# Substitutions in a minibinder against a Bacillaceae sterol-binding domain-containing protein

Target sequence: MTSAIENYTIQEISKKTATLMNEQPGPIKELGITYQFTIIDEDYAFQMHFDHGVVTVHEELSYEPACTLFLSGKSFKKLLIGQLNGTAAYMMGKLKVNGSLVHAIKMEGLLRQYELGRYFEK

Starting binder, 81 residues: QNESEMDNEILTEEDKNLLFWLIDQIEDVVREPDLPEDFKREMLERLKKVREMVEKGETSAKELFEILIELIFKTRKEINQ

Here is the predicted structure of the unmutated complex.
Amino acid sequence: MTSAIENYTIQEISKKTATLMNEQPGPIKELGITYQFTIIDEDYAFQMHFDHGVVTVHEELSYEPACTLFLSGKSFKKLLIGQLNGTAAYMMGKLKVNGSLVHAIKMEGLLRQYELGRYFEK
Amino acid sequence: QNESEMDNEILTEEDKNLLFWLIDQIEDVVREPDLPEDFKREMLERLKKVREMVEKGETSAKELFEILIELIFKTRKEINQ
């Protein structure tokens, strides 16, 4: 039952996720927004920048994000593949969000729509 | 930037699905045994009203999300105090 996503680095995951979304851009077609993920136990942060059907990954954090999620690497991996309920985790005080919570919730919905877990089963 | 599409009077099926999912998440957390009974009752009644508003489809997605965000903040505050 252990997901293979634990064998990937956060960099590999963000890059592969962007590639998959760019190959199937329907759900991101109308997005014009930047999300930031700050991985609190790895001293690492990155942004996913959506521009009307294209997503790019940025480690330089040069965009103003609509929201920033602060979470562990393990929690990020679970959130990405739909194994963490991010909204419930937020209410329980286990996940921090800075900025727009509406957009954080919509990002969780977007990730679930892509069903990304199957691309990390190796 | 896409405010005209977000303010449409008719909810998309995608908006309804996300709103119902969000209502369910708040309900599950609110039913936690540690919360005061009057808080649970008030929150569940508010969530029932929001669910009816989503089903009716006459309220904008923006307004419905704003209501649920307020309920999320109240639930978080109650749990973490």

The site on this sterol-binding domain-containing protein is mostly helical. It combines a nonpolar surface (target A88, Y90, M91, L101, V102 and I105) with polar and charged residues (target N85, T87, K106 and E108). The binder faces it with helices 1 and 3. All structures and outcomes described here are model predictions, and none has been measured.

Each mutant is made from, and compared with, the incumbent, meaning the best design so far. Residues belong to the binder unless marked as the target's.

## 1. F65M

F65, in helix 3, packs against target V102 and K106. Scoring F65M suggests essentially unchanged binding, and the starting design remains the incumbent. Methionine keeps the contact with target V102 but not with K106. Its long, flexible, nonpolar side chain probably fills enough of the ring's space to substitute for it.

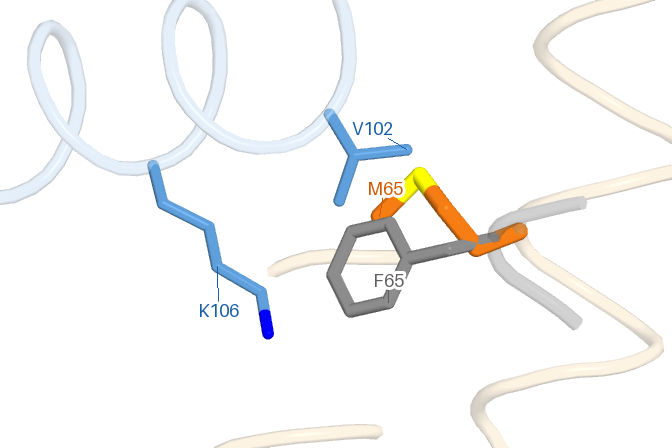
F65M beside target V102 and K106, with the old side chain in gray, the new one in orange and target residues in blue. Throughout, dashed lines are the polar contacts of just the one model drawn; the description keeps to bonds found in a majority of the models.

## 2. R76G + N80L

In helix 3, R76 hydrogen-bonds to the backbone of target Y90 and lies against target Y90 and M91, while N80 hydrogen-bonds to the backbone of target M91. Swapping in R76G + N80L is predicted to leave a far weaker binder, and neither is kept. G76 only grazes target M91, and L80 rests on target M92. Both hydrogen bonds disappear, and F65, I69 and I79 lose contacts, although I72 gains target T87. Lost anchoring and glycine's poor helix propensity may both contribute.

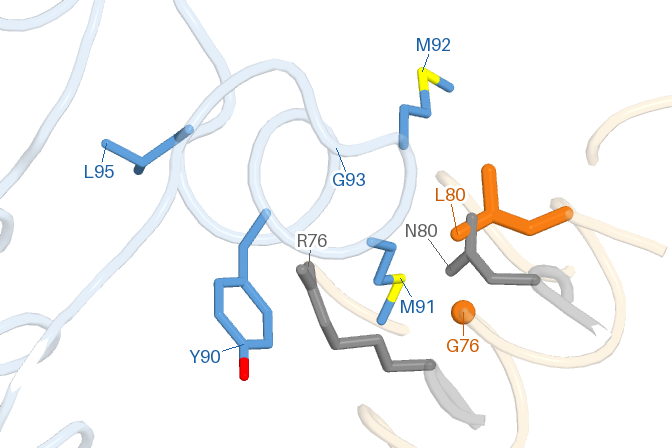
R76G + N80L near target Y90, M91, M92 and G93.

## 3. Q25L

Q25, in helix 1, packs against target N85 and hydrogen-bonds to it. The Q25L variant is expected to bind much more weakly than the incumbent and is dropped. Leucine touches more of the target, at N85, T87, A88 and M91, but its side chain cannot form hydrogen bonds. It likely covers polar groups without satisfying them, a cost that added packing does not repay.

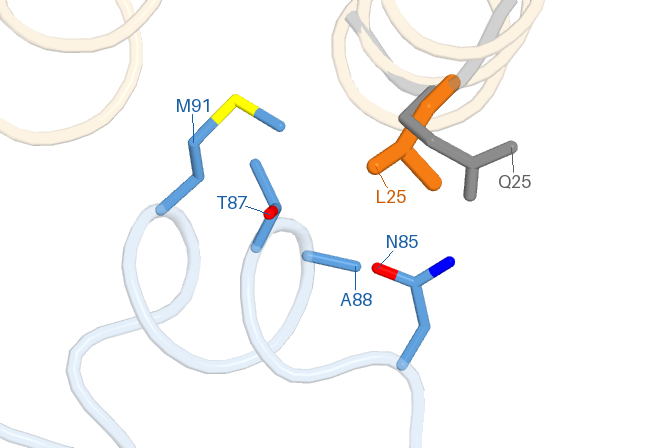
Q25L with target N85, T87, A88 and M91.

## 4. E14T + I79E

E14, in helix 1, brushes target Q113, and I79, in helix 3, packs against target M92. Scoring E14T + I79E suggests poorer binding, so the incumbent stands. T14 has no stable target contact, and E79 only skims target M91 and M92. A carboxylate is a plausible mismatch for these methionines, but the pair does not isolate that effect.

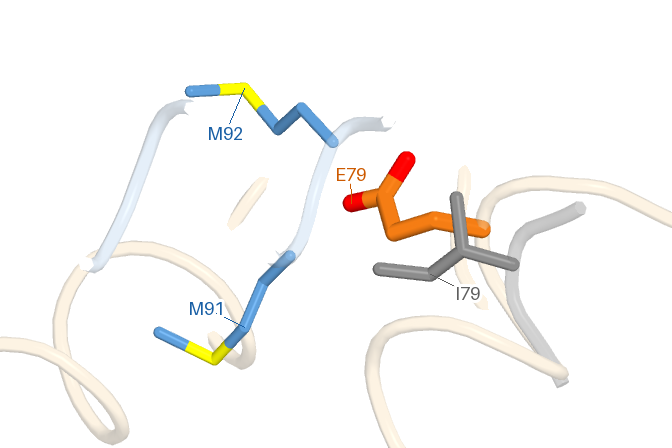
I79E beside target M91 and M92.

## 5. N2D + I72V

N2 lies in the N-terminal loop without a lasting target contact, while I72, in helix 3, packs against target Y90 and M91. Swapping in N2D + I72V is predicted to leave a roughly equal binder, and the incumbent is retained. D2 is likewise free of the target. Valine, one carbon smaller than isoleucine, still reaches both target residues, which may explain the similar result.

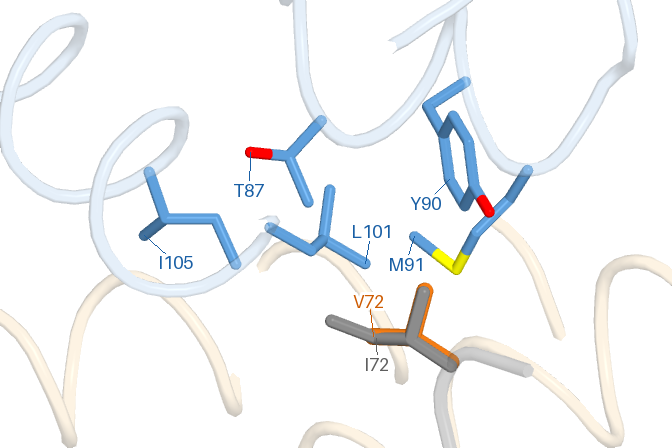
I72V among target T87, Y90, M91, L101 and I105.

## 6. L18T + N80Q

L18, in helix 1, packs against target K106, and N80 bonds to the backbone of target M91. The L18T + N80Q variant is expected to bind far more weakly than the incumbent and is discarded. T18 makes no steady contact. Q80 loses the hydrogen bond and sits loosely by target M91, M92 and G93. Threonine may be too short and polar, and glutamine may place its amide too far out, but their shares cannot be separated.

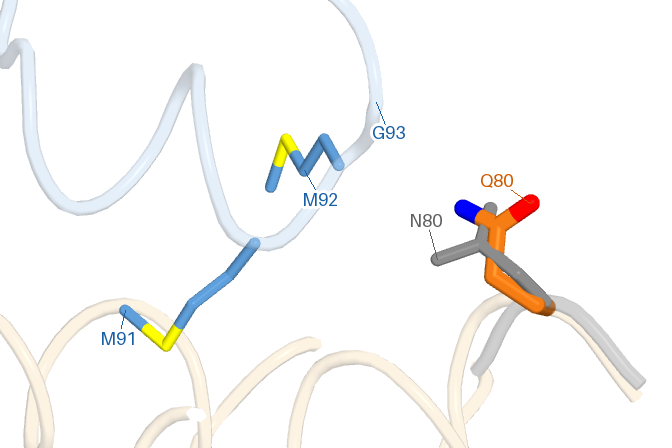
N80Q near target M91, M92 and G93.

## 7. R76K

R76 lies against target Y90 and M91 and bonds to the backbone of Y90. Scoring R76K suggests better binding, and this mutant becomes the incumbent. Lysine preserves both the packing and the hydrogen bond. Elsewhere, W21 gains target G109, and Q25 adds a backbone hydrogen bond with target N85 and a hydrogen bond to target E108, while I79 leaves target M92. The local contacts do not explain the gain, though the smaller charged tip may let the binder seat helix 1 more closely.

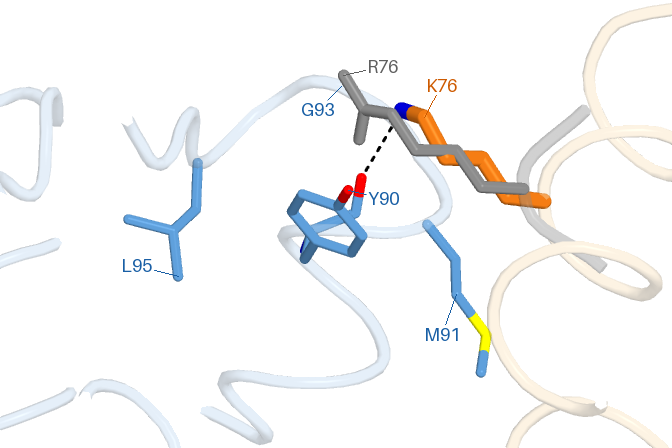
R76K with target Y90, M91, G93 and L95.

## 8. I26Q

I26, in helix 1, packs against target M91. Swapping in I26Q is predicted to leave a much weaker binder, so the R76K design remains the incumbent. Glutamine makes only glancing contact with target T87 and M91, and L18 gains target I105. The amide probably fits poorly in the nonpolar cluster that I26, V29, I72 and T75 form around target M91.

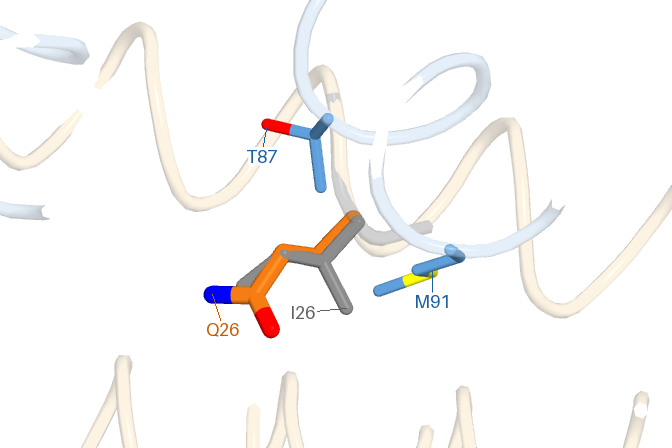
I26Q beside target T87 and M91.

## 9. F65E + K76T

F65 rests on target V102 and K106, while K76 packs against target Y90 and M91 and bonds to the Y90 backbone. The F65E + K76T variant is expected to bind far more weakly than the incumbent and is dropped. The model cannot place this binder reliably, so no new contacts can be assigned. Charging a nonpolar position while shortening a hydrogen-bond donor could undermine two parts of helix 3 at once.

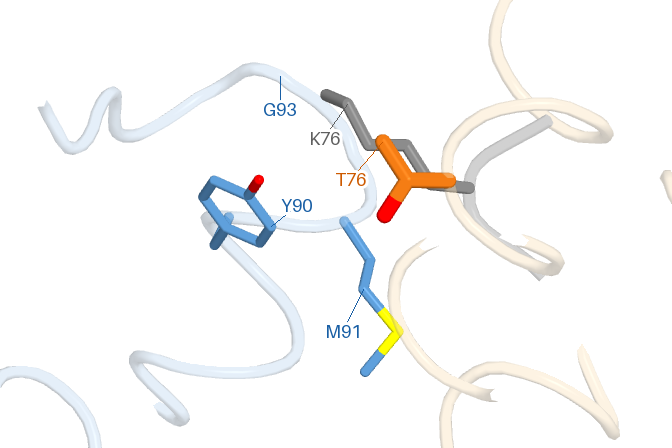
K76T near target Y90, M91 and G93.

## 10. S4D

S4, in the N-terminal loop, has no persistent contact with the target. Scoring S4D suggests about the same binding, and the incumbent is unchanged. Aspartate also stays clear of the target, so its charge presumably has little influence on the interface.

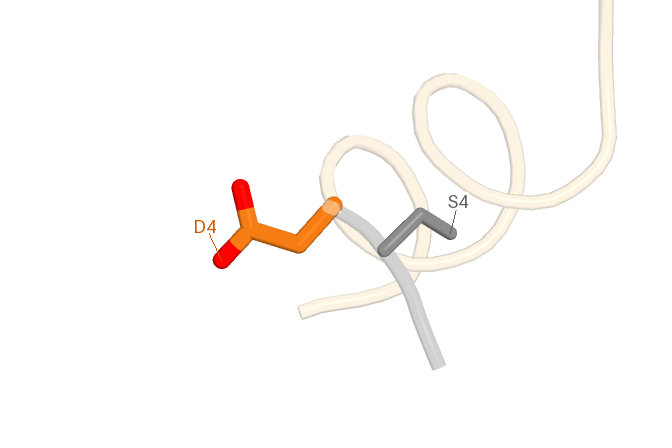
S4D, with the old binder overlaid on the new pose and no target residue near enough to draw.

## 11. D28S

D28, in helix 1, lightly touches target N85. Swapping in D28S is predicted to leave a weaker binder, and it is not kept. Serine has no stable target contact, and Q25 loses its backbone hydrogen bond with target N85 and its bond to target E108. D28 may support this polar network from one helical turn away, despite making little direct contact.

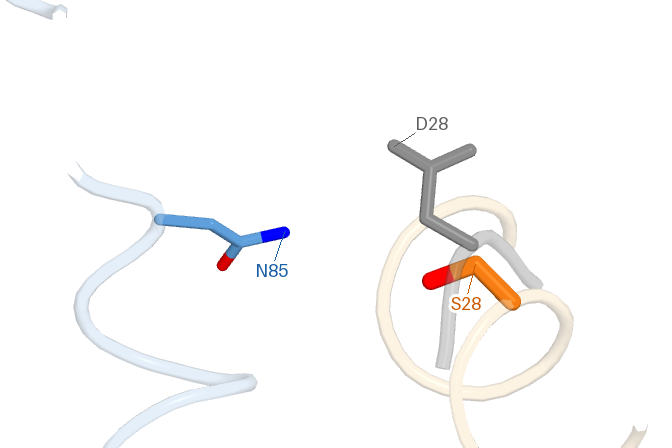
D28S beside target N85.

## 12. I72V

In the incumbent, I72 packs against target T87, Y90 and M91. The I72V variant is expected to bind more weakly and is set aside. Valine holds target Y90 and M91 but no longer reaches T87. Isoleucine lacked that contact in the starting design, which may be why shortening it, together with N2D, had no apparent cost there.

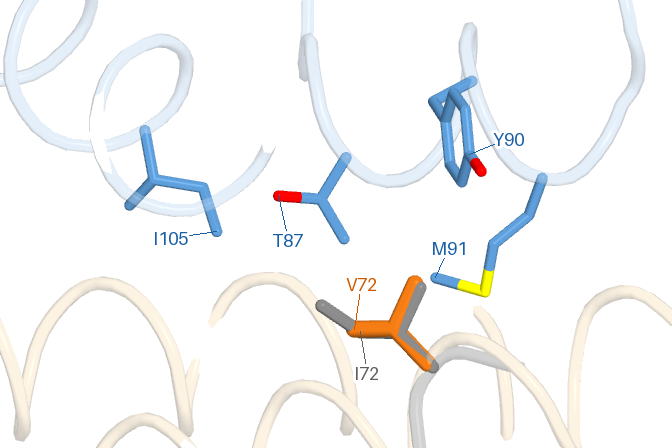
I72V with target T87, Y90, M91 and I105.

## 13. Q1K + F65L

Q1, at the N terminus, makes no steady target contact, whereas F65 packs against target V102 and K106. Scoring Q1K + F65L suggests much poorer binding, and the incumbent stands. K1 remains free, and L65 only grazes target V102. M6 gains target K106, and L22 and Q25 gain target T87, but L18 and W21 lose contacts and Q25 loses its backbone bond with target N85. Leucine may lack the reach of phenylalanine or methionine, although a role for Q1K is not excluded.

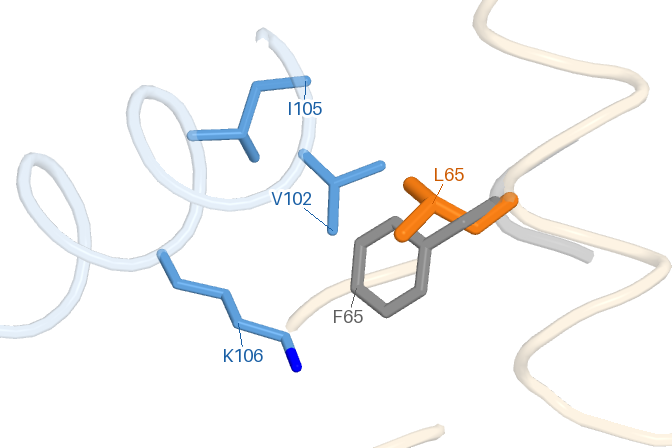
F65L near target V102, I105 and K106.

## 14. L18I + F65D

L18 and F65 both pack against target K106, and F65 also covers target V102. Swapping in L18I + F65D is predicted to leave a far weaker binder, and neither is retained. D65 touches target V102 and forms a salt bridge with target K106, but I18 loses steady contact. I26 leaves target M91, and Q25 loses its backbone bond with target N85 and its bond to target E108. The new charge pair apparently cannot offset the lost packing and hydrogen bonds.

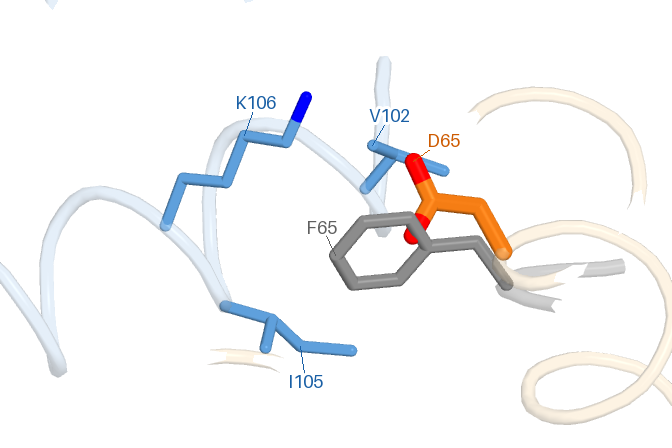
F65D with target V102, I105 and K106.

## 15. F65V

F65 spans target V102 and K106. The F65V variant is expected to bind much more weakly than the incumbent and is discarded. Valine contacts only target V102, and Q25 gains target T87. Methionine also gave up target K106, with no predicted penalty in the starting design, so that loss alone is an unlikely explanation. More probably, the short, branched valine leaves space unfilled and suits the helix less well.

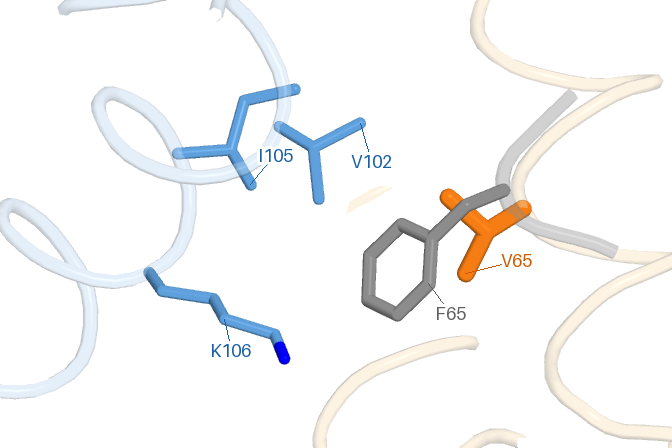
F65V beside target V102, I105 and K106.

## 16. I26L + D28G

I26 packs against target M91, and D28 brushes target N85. Scoring I26L + D28G suggests far poorer binding, so the incumbent is retained. Leucine still meets target M91, while glycine makes no stable contact. W21 leaves target G109, and Q25 loses the same hydrogen bonds as with D28S. Glycine may loosen helix 1 as well as removing the aspartate, but leucine's different shape could also contribute.

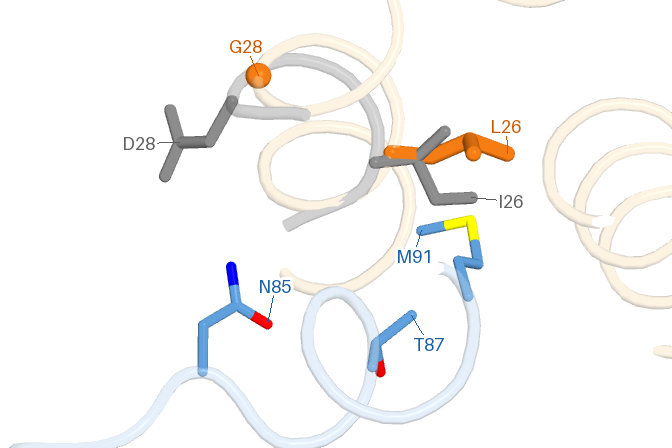
I26L + D28G near target N85, T87 and M91.

## 17. E14L + L22S

In the incumbent, E14 has no steady target contact, and L22, also in helix 1, packs against target I105. Swapping in E14L + L22S is predicted to leave a weaker binder, and the pair is dropped. L14 brushes target Q113, while S22 scarcely reaches target I105. W21 again leaves target G109, and Q25 loses its backbone bond with target N85 and its bond to target E108. Reduced nonpolar cover of target I105 is a likely cause, though it is not isolated.

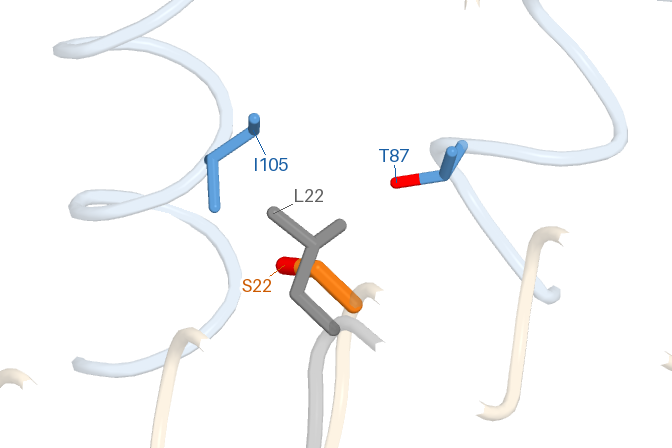
L22S beside target T87 and I105.

## 18. N80I

N80 hydrogen-bonds to the backbone of target M91. The N80I variant is expected to bind more weakly than the incumbent and is not kept. Isoleucine cannot make this bond and sits loosely by target M91 and G93. Q25 also loses its bond to target E108, and I26 leaves target M91. Since leucine and glutamine lost the backbone bond too, the position seems to need both the polarity and the length of asparagine.

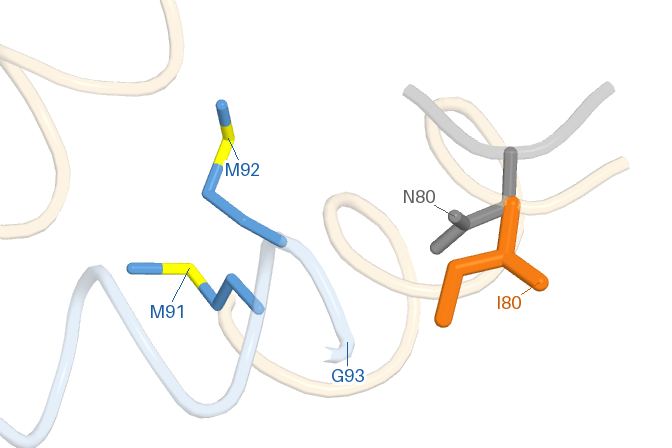
N80I with target M91, M92 and G93.

## 19. W21F + I72V

In the incumbent, W21 of helix 1 packs against target E108, G109 and R112, and I72 against target T87, Y90 and M91. Scoring W21F + I72V suggests better binding, and this mutant becomes the incumbent. F21 keeps target E108 and R112 and exchanges G109 for I105, while V72 retains all of isoleucine's partners. L18 gains target I105, Q25 packs against and hydrogen-bonds to target T87, and I69 leaves target V102. The smaller ring may let helix 1 settle closer. Because I72V alone was unfavorable, the gain probably depends on W21F, either by itself or in combination with the valine.

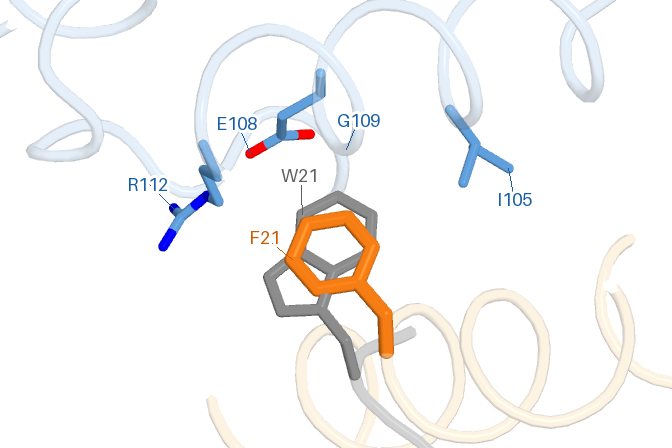
W21F among target I105, E108, G109 and R112.

## Final design

The best design overall carries W21F + I72V + R76K. It is predicted to bind better than the starting design, and its interface is modelled with confidence.

Final sequence: QNESEMDNEILTEEDKNLLFFLIDQIEDVVREPDLPEDFKREMLERLKKVREMVEKGETSAKELFEILIELVFKTKKEINQ

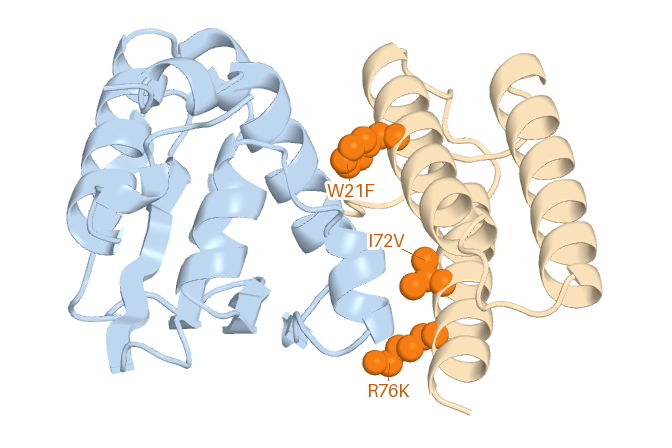
The final complex, with the target in pale blue, the binder in pale orange and the side chains that differ from the start as orange spheres.

## What the target wants from a binder

The predictions favor close nonpolar packing around target Y90 and M91, supplied by I26, V29, V72, F73, T75 and I79. Position 26 does poorly with a polar amide, and valine at 72 comes out ahead only alongside F21. Lysine is preferred to arginine at 76, where it lies against the same target residues, although its backbone hydrogen bond is not evident in the final model.

Across target L101, V102, I105 and K106, the predictions favor substantial hydrophobic side chains: leucine at 18 and 22, phenylalanine at 21 and a large residue at 65, with I69 and F73 covering target L101. Phenylalanine suits position 65, and methionine matches it in the starting design. Every mutant with a shorter or acidic residue there fares much worse, even one that gains a salt bridge.

The favored polar residues are glutamine at 25, bonding to target N85, T87 and E108, aspartate nearby at 28, and asparagine at 80, bonding to the backbone of target M91. The N-terminal loop appears to offer little leverage. The predictions argue against trading these polar anchors for hydrophobic contact, placing charged or small polar residues on the nonpolar surface, and introducing glycine into the binding helices, though several of these cautions rest on paired substitutions.